The surface we are looking at belongs to a Streptococcus peptidase C39-like domain-containing protein. The binder covered a short helix and the loops and strand beside it, a patch offering aromatic rings, small hydrophobic side chains and exposed backbone.

Here is the target: MDATGCVPTTLAMVISGITGTEVLPTTVADYLYIHTNEFNKDGFGTSSRGIVRAAQHWDLTTETLFTASAVKEVLSQGHHVLGAVGTSIFAHYPVTHELVLKGYDNGKTYVRDPYNAANNGWYLVDYLFGVKSVDPTDNTEGSPFIAIKG

And here is the starting minibinder, 93 residues long: SKEDERFFKRLLKKMIKKAKRAIRRAKKKGQKMDKDVAQELYSQLSTQMEKEMEPFKERKKKRGDLDYKEFDKLERKMMRKFQIEFFKRFRKA

Every structure and binding effect you will meet was computed, and none was measured.

At the outset, the binder's second helix laid Lys35, Gln39 and Tyr42 against the target, while its third contributed Arg76, Arg80, Gln83, Ile84, Phe87 and Arg91. This design served as the current lead until a mutant surpassed it.

The first mutant, D36E+S46F, was a stronger predicted hit than the start and became the current lead. Both replacements sat in helix 2. Ser46 had only grazed target Gly130, whereas Phe46 rested against it, and Glu36 just reached target Lys108. Glycine leaves backbone exposed for a ring to cover, which may have helped, though this pair could not apportion the credit.

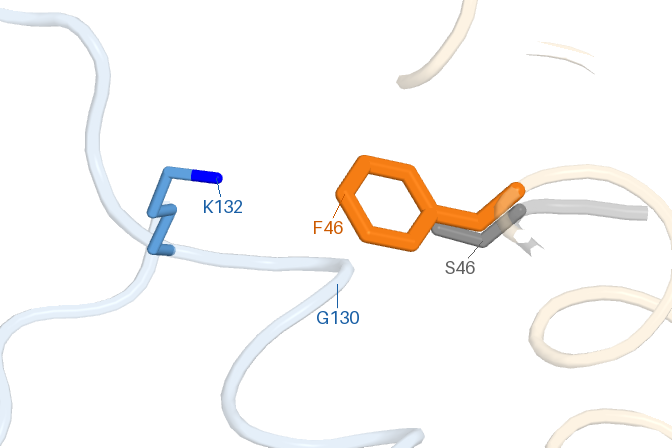
S46F beside target Gly130 and Lys132, with the old side chain gray, the new one orange and target residues blue. The close-ups each come from a single predicted structure, whose polar contacts are dashed; some don't hold up in repeat predictions, and the text doesn't count them.

Judged against the current lead, S43H conferred diminished predicted binding. In helix 2, Ser43 had hydrogen-bonded to the backbone of target Tyr127. Histidine leaned on target Asp126 instead, and binder Lys35 picked up target Tyr123. Perhaps the ring was too bulky so near the target's helix.

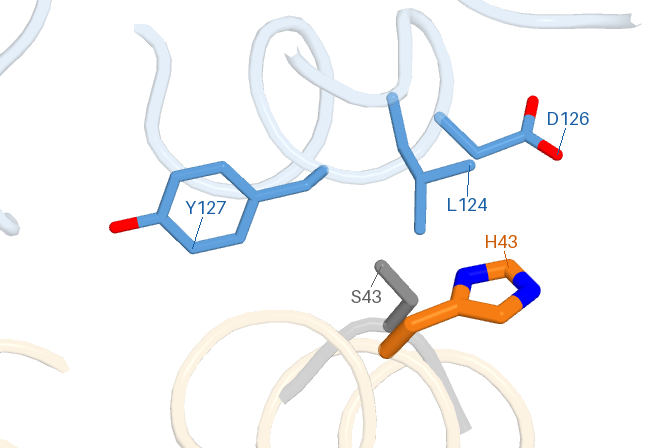
S43H with target Leu124, Asp126 and Tyr127.

For modelled binding, Q83Y was very harmful. The binder's Gln83 had nestled against target Val131 and hydrogen-bonded to the backbone of target Lys132. With tyrosine, the binder could not be placed reliably, possibly because a large ring did not fit the glutamine's space.

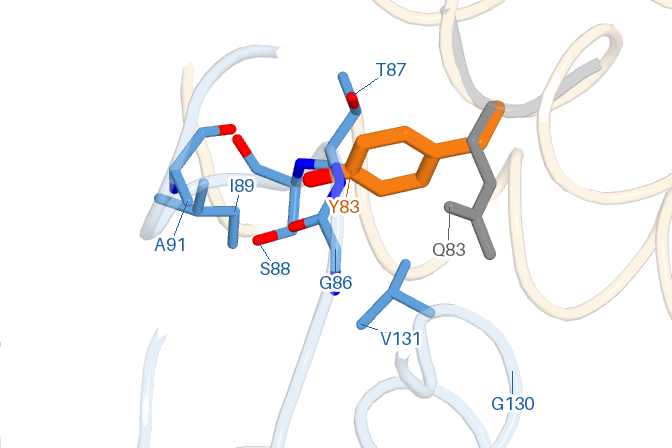
Q83Y laid onto the earlier pose, near target Thr87, Ser88, Gly130 and Val131.

With E58K, the binder was predicted to hold the target about as firmly, and the lead stood. Neither side chain at this helix 2 position made lasting contact, which probably explains why a charge reversal mattered so little.

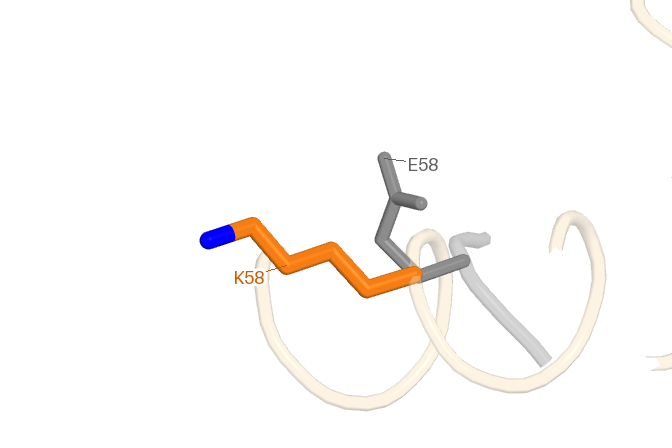
E58K, with no target residue close enough to draw.

The Y42N+R91Y mutant was a far weaker predicted hit, with no dependable binding arrangement. Binder Tyr42 had covered target Tyr127, Gly130 and Val131 and bonded to the glycine's backbone, while binder Arg91 had lain against target His92 and bonded to it. Asparagine could hardly cover as much as tyrosine, but either replacement might have been responsible.

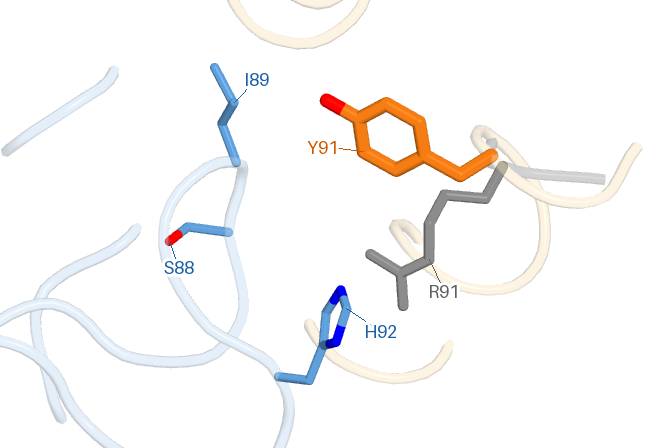
R91Y laid onto the earlier pose, with target Ser88, Ile89 and His92.

Compared with the current lead, I84A reduced predicted binding. The isoleucine had pressed against target Tyr93, whereas alanine merely brushed target Thr87. Trimming the side chain presumably gave up useful hydrophobic contact with that loop's ring.

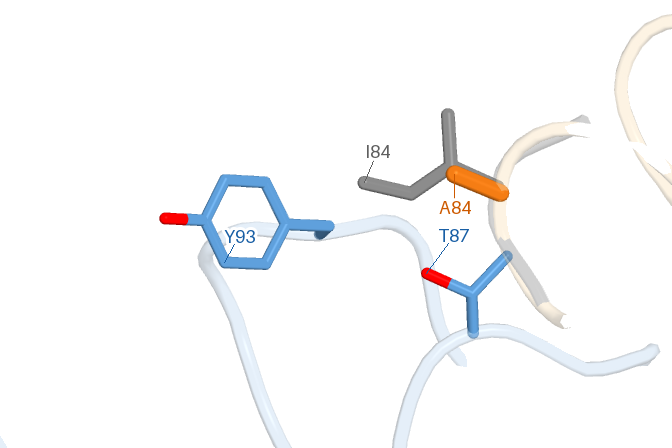
I84A with target Thr87 and Tyr93.

For computed binding, Q83N+F87I was severely damaging. The shorter Asn83 lost the backbone bond to target Lys132. Binder Phe87 had sat among target Thr87, Ser88, Tyr127 and Val131, but isoleucine only skimmed target Thr87 and Ile89. Two neighbouring contacts on helix 3 loosened together, so we cannot blame either alone.

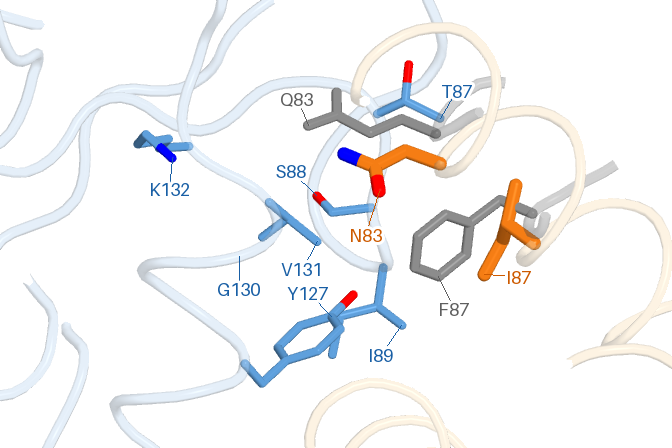
Q83N+F87I among target Thr87, Ser88, Ile89, Tyr127, Val131 and Lys132.

With E40Y, the binder held the target less firmly in the prediction. This helix 2 replacement exchanged a negative charge for an aromatic ring, yet neither residue steadily touched the target. The contacts did not explain the loss.

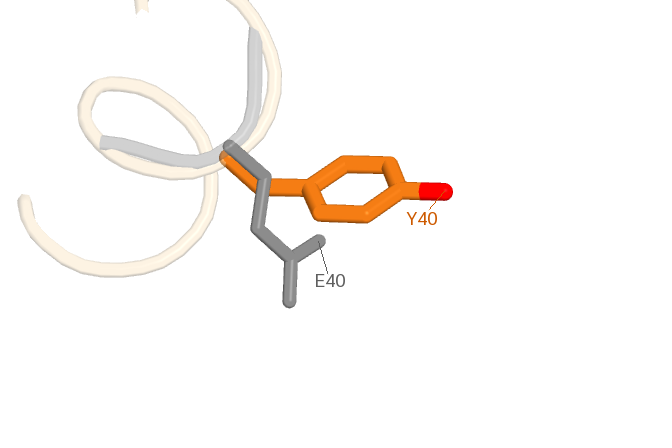
E40Y, with no target residue near enough to show.

The binder with F46L was a much weaker predicted hit. Leucine still lay against target Gly130, but binder Ser43 lost its bond to target Tyr127, and binder Gln83 lost its packing against target Val131. The flat ring may have seated both helices in a way that branched leucine could not.

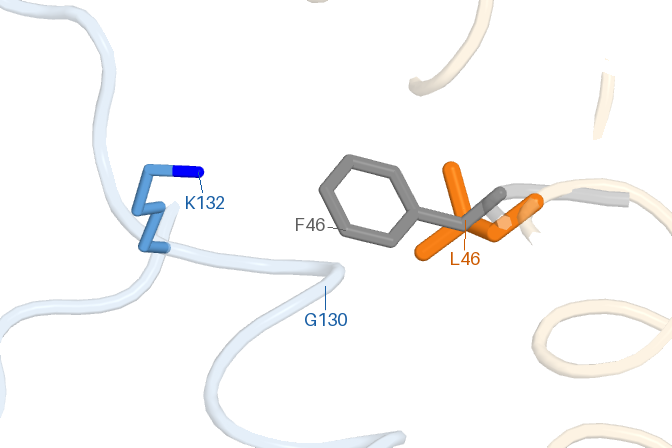
F46L beside target Gly130 and Lys132.

Set against the current lead, Q83L sharply diminished modelled binding and left the binder's placement uncertain. Leucine is near glutamine in size, but its side chain cannot hydrogen-bond to the backbone of target Lys132. That suggested hydrophobic bulk alone was insufficient here.

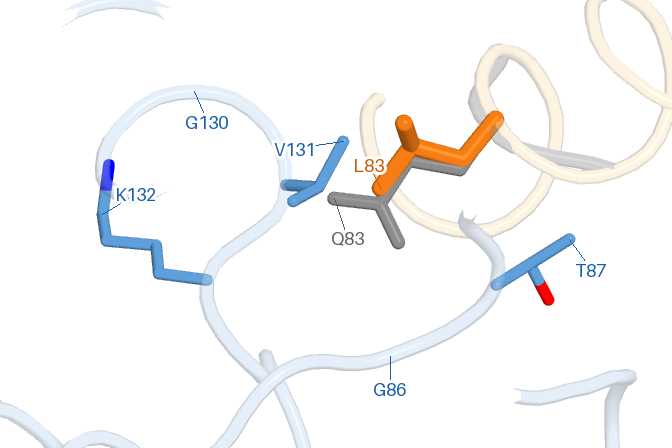
Q83L laid onto the earlier pose, near target Thr87, Gly130, Val131 and Lys132.

For predicted binding, R91H was essentially inconsequential, and it was not kept. Arginine's hydrogen bond and packing with target His92 dwindled to a glancing touch. Apparently this contact, near the end of helix 3, contributed little.

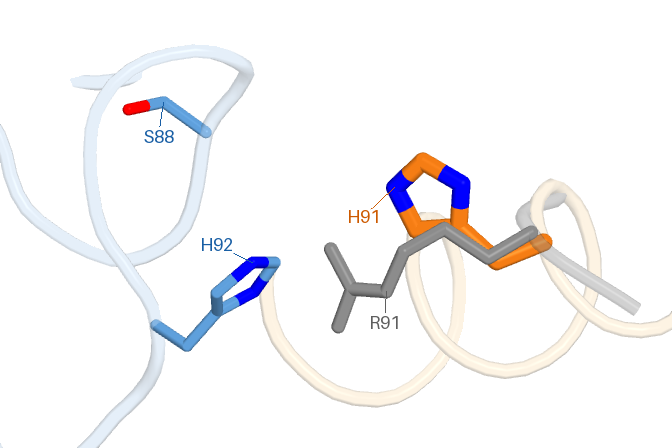
R91H with target Ser88 and His92.

With Q83E, the binder was expected to hold the target far less firmly. Glutamate made only faint contacts, the backbone bond to target Lys132 vanished, and binder Phe87 came away from target Val131. Notice that glutamate has nearly glutamine's shape, but carries a charge and lacks the amide's hydrogen-bond donor. The site seemed to need the neutral amide.

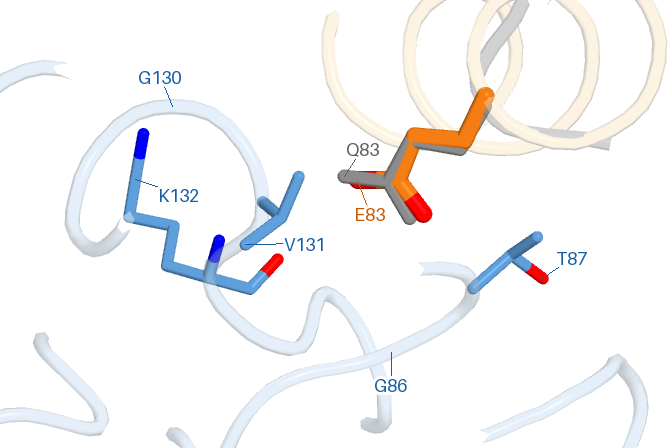
Q83E among target Gly86, Thr87, Gly130, Val131 and Lys132.

The Q39Y+F87L mutant was computed to be a far weaker hit, and no trustworthy complex emerged. Binder Gln39 had touched target Tyr123 and Tyr127 while bonding to the backbone of target Leu124. Tyrosine might have crowded that spot, or leucine might have filled the space of binder Phe87 poorly; the pair left this unresolved.

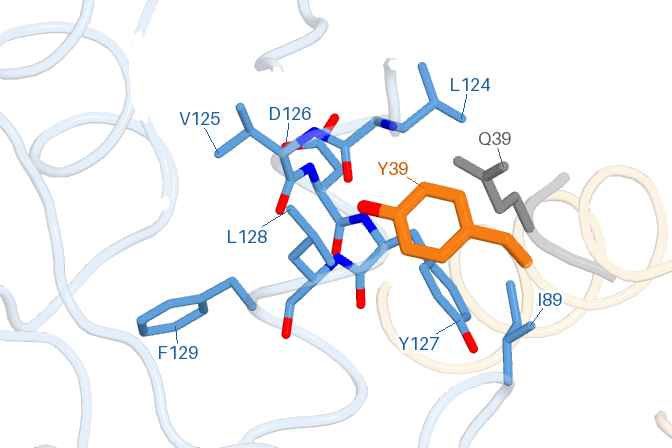
Q39Y laid onto the earlier pose, near target Ile89, Leu124, Asp126 and Tyr127.

Judged against the current lead, S43A conferred improved predicted binding and was carried forward. Alanine gave up serine's bond to the backbone of target Tyr127 and settled against target Asp126 and Tyr127. A hydroxyl must shed water to be buried, so its bond may have earned little. Taken with histidine, this pointed to a snug site suited to a small, nonpolar residue.

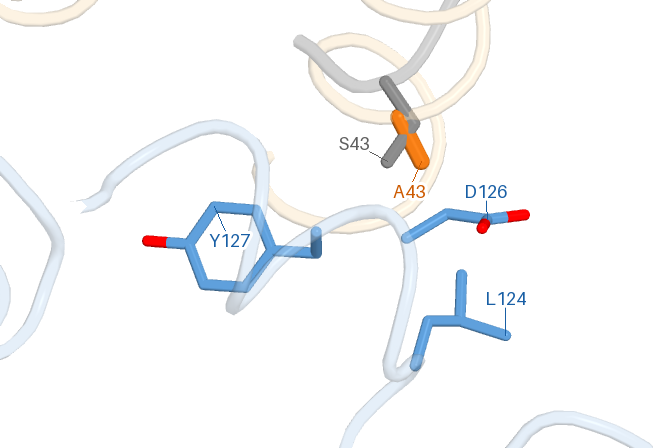
S43A with target Leu124, Asp126 and Tyr127.

For modelled binding, E36D+R91N made little difference, and the lead stayed. Binder Glu36 had by then formed a salt bridge with target Lys108, and binder Arg91 still bonded to target His92. Both shorter residues lost contact. These polar links were probably dispensable, perhaps because water competed well for them.

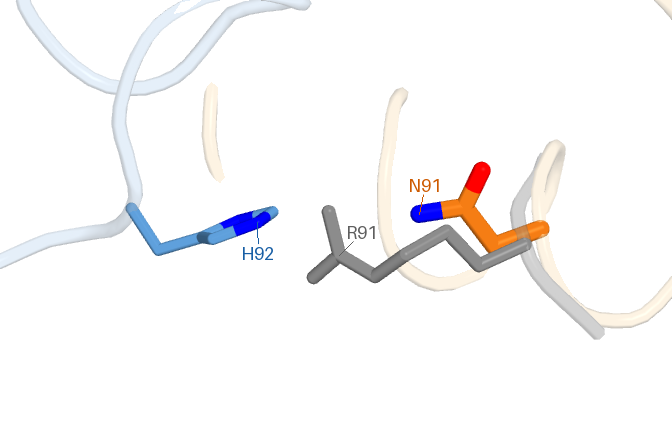
R91N beside target His92.

With M33F+M78A, the binder's predicted hold was far weaker, and its position on the target was in doubt. Neither Met33, in a binder loop, nor Met78, in helix 3, had steadily touched the target. Contacts offered no explanation, although the binder's own fold might have been disturbed.

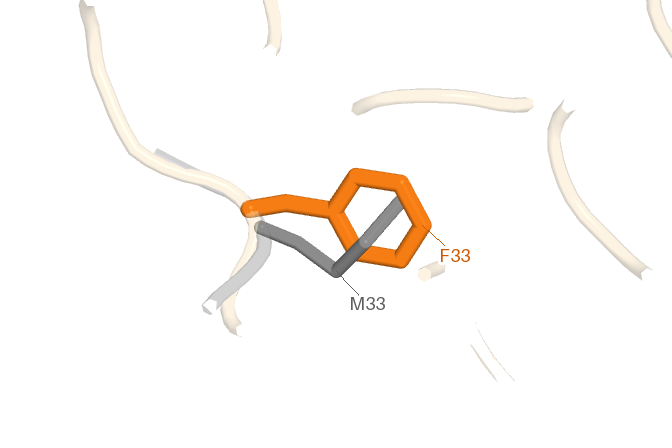
M33F laid onto the earlier pose, with no target residue close enough to draw.

The binder with F87M was a stronger predicted hit and took over the lead. Methionine kept the contacts with target Thr87 and Ser88 but relinquished target Tyr127 and Val131. Meanwhile, binder Ile84 gained target Thr87, and binder Ala43 lost target Tyr127. A flexible side chain may have let helix 3 settle more comfortably against the target's loop.

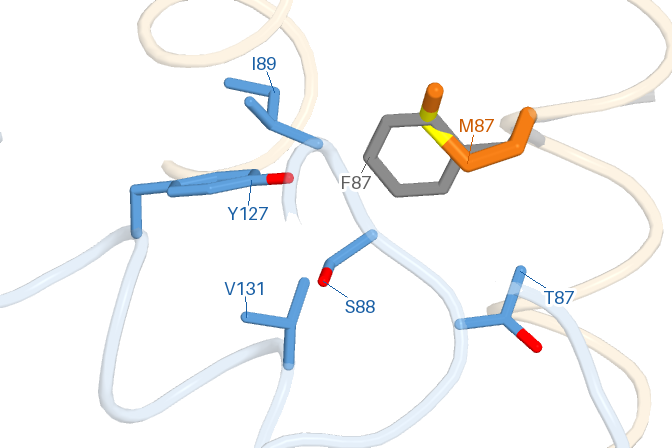
F87M among target Thr87, Ser88, Ile89, Tyr127 and Val131.

That made D36E+S43A+S46F+F87M the best design overall, with a confidently modelled interface and far better predicted binding than the start.

Here is its sequence: SKEDERFFKRLLKKMIKKAKRAIRRAKKKGQKMDKEVAQELYAQLFTQMEKEMEPFKERKKKRGDLDYKEFDKLERKMMRKFQIEFMKRFRKA

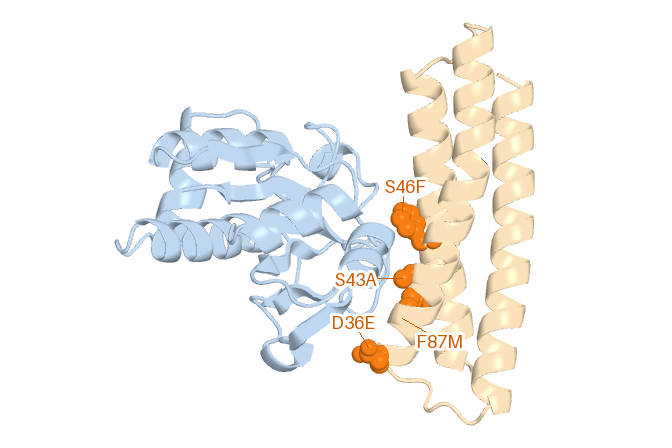
The whole final complex, with the target pale blue, the binder pale orange and side chains that differ from the start as orange spheres.

So what did this target want? Most clearly, the predictions favored glutamine at binder position 83, whose amide ended up bonded to the backbone of target Gly130 and Lys132. Nearby, they favored hydrophobic Ile84 against target Thr87 and Tyr93, and flexible Met87 against target Thr87 and Ser88. On helix 2, they preferred small Ala43 beside target Asp126 and aromatic Phe46 over target Phe129 and Gly130.

Binder Gln39 and Tyr42 combined packing with backbone hydrogen bonds and looked worth keeping, though each was changed only alongside another residue. Binder positions 36, 58 and 91 appeared more forgiving. The predictions argued against replacing the amide at 83, putting bulk at 43, shrinking 84 or trading the ring at 46 for leaucine, and against assuming that a residue was free to change just because it did not touch the target.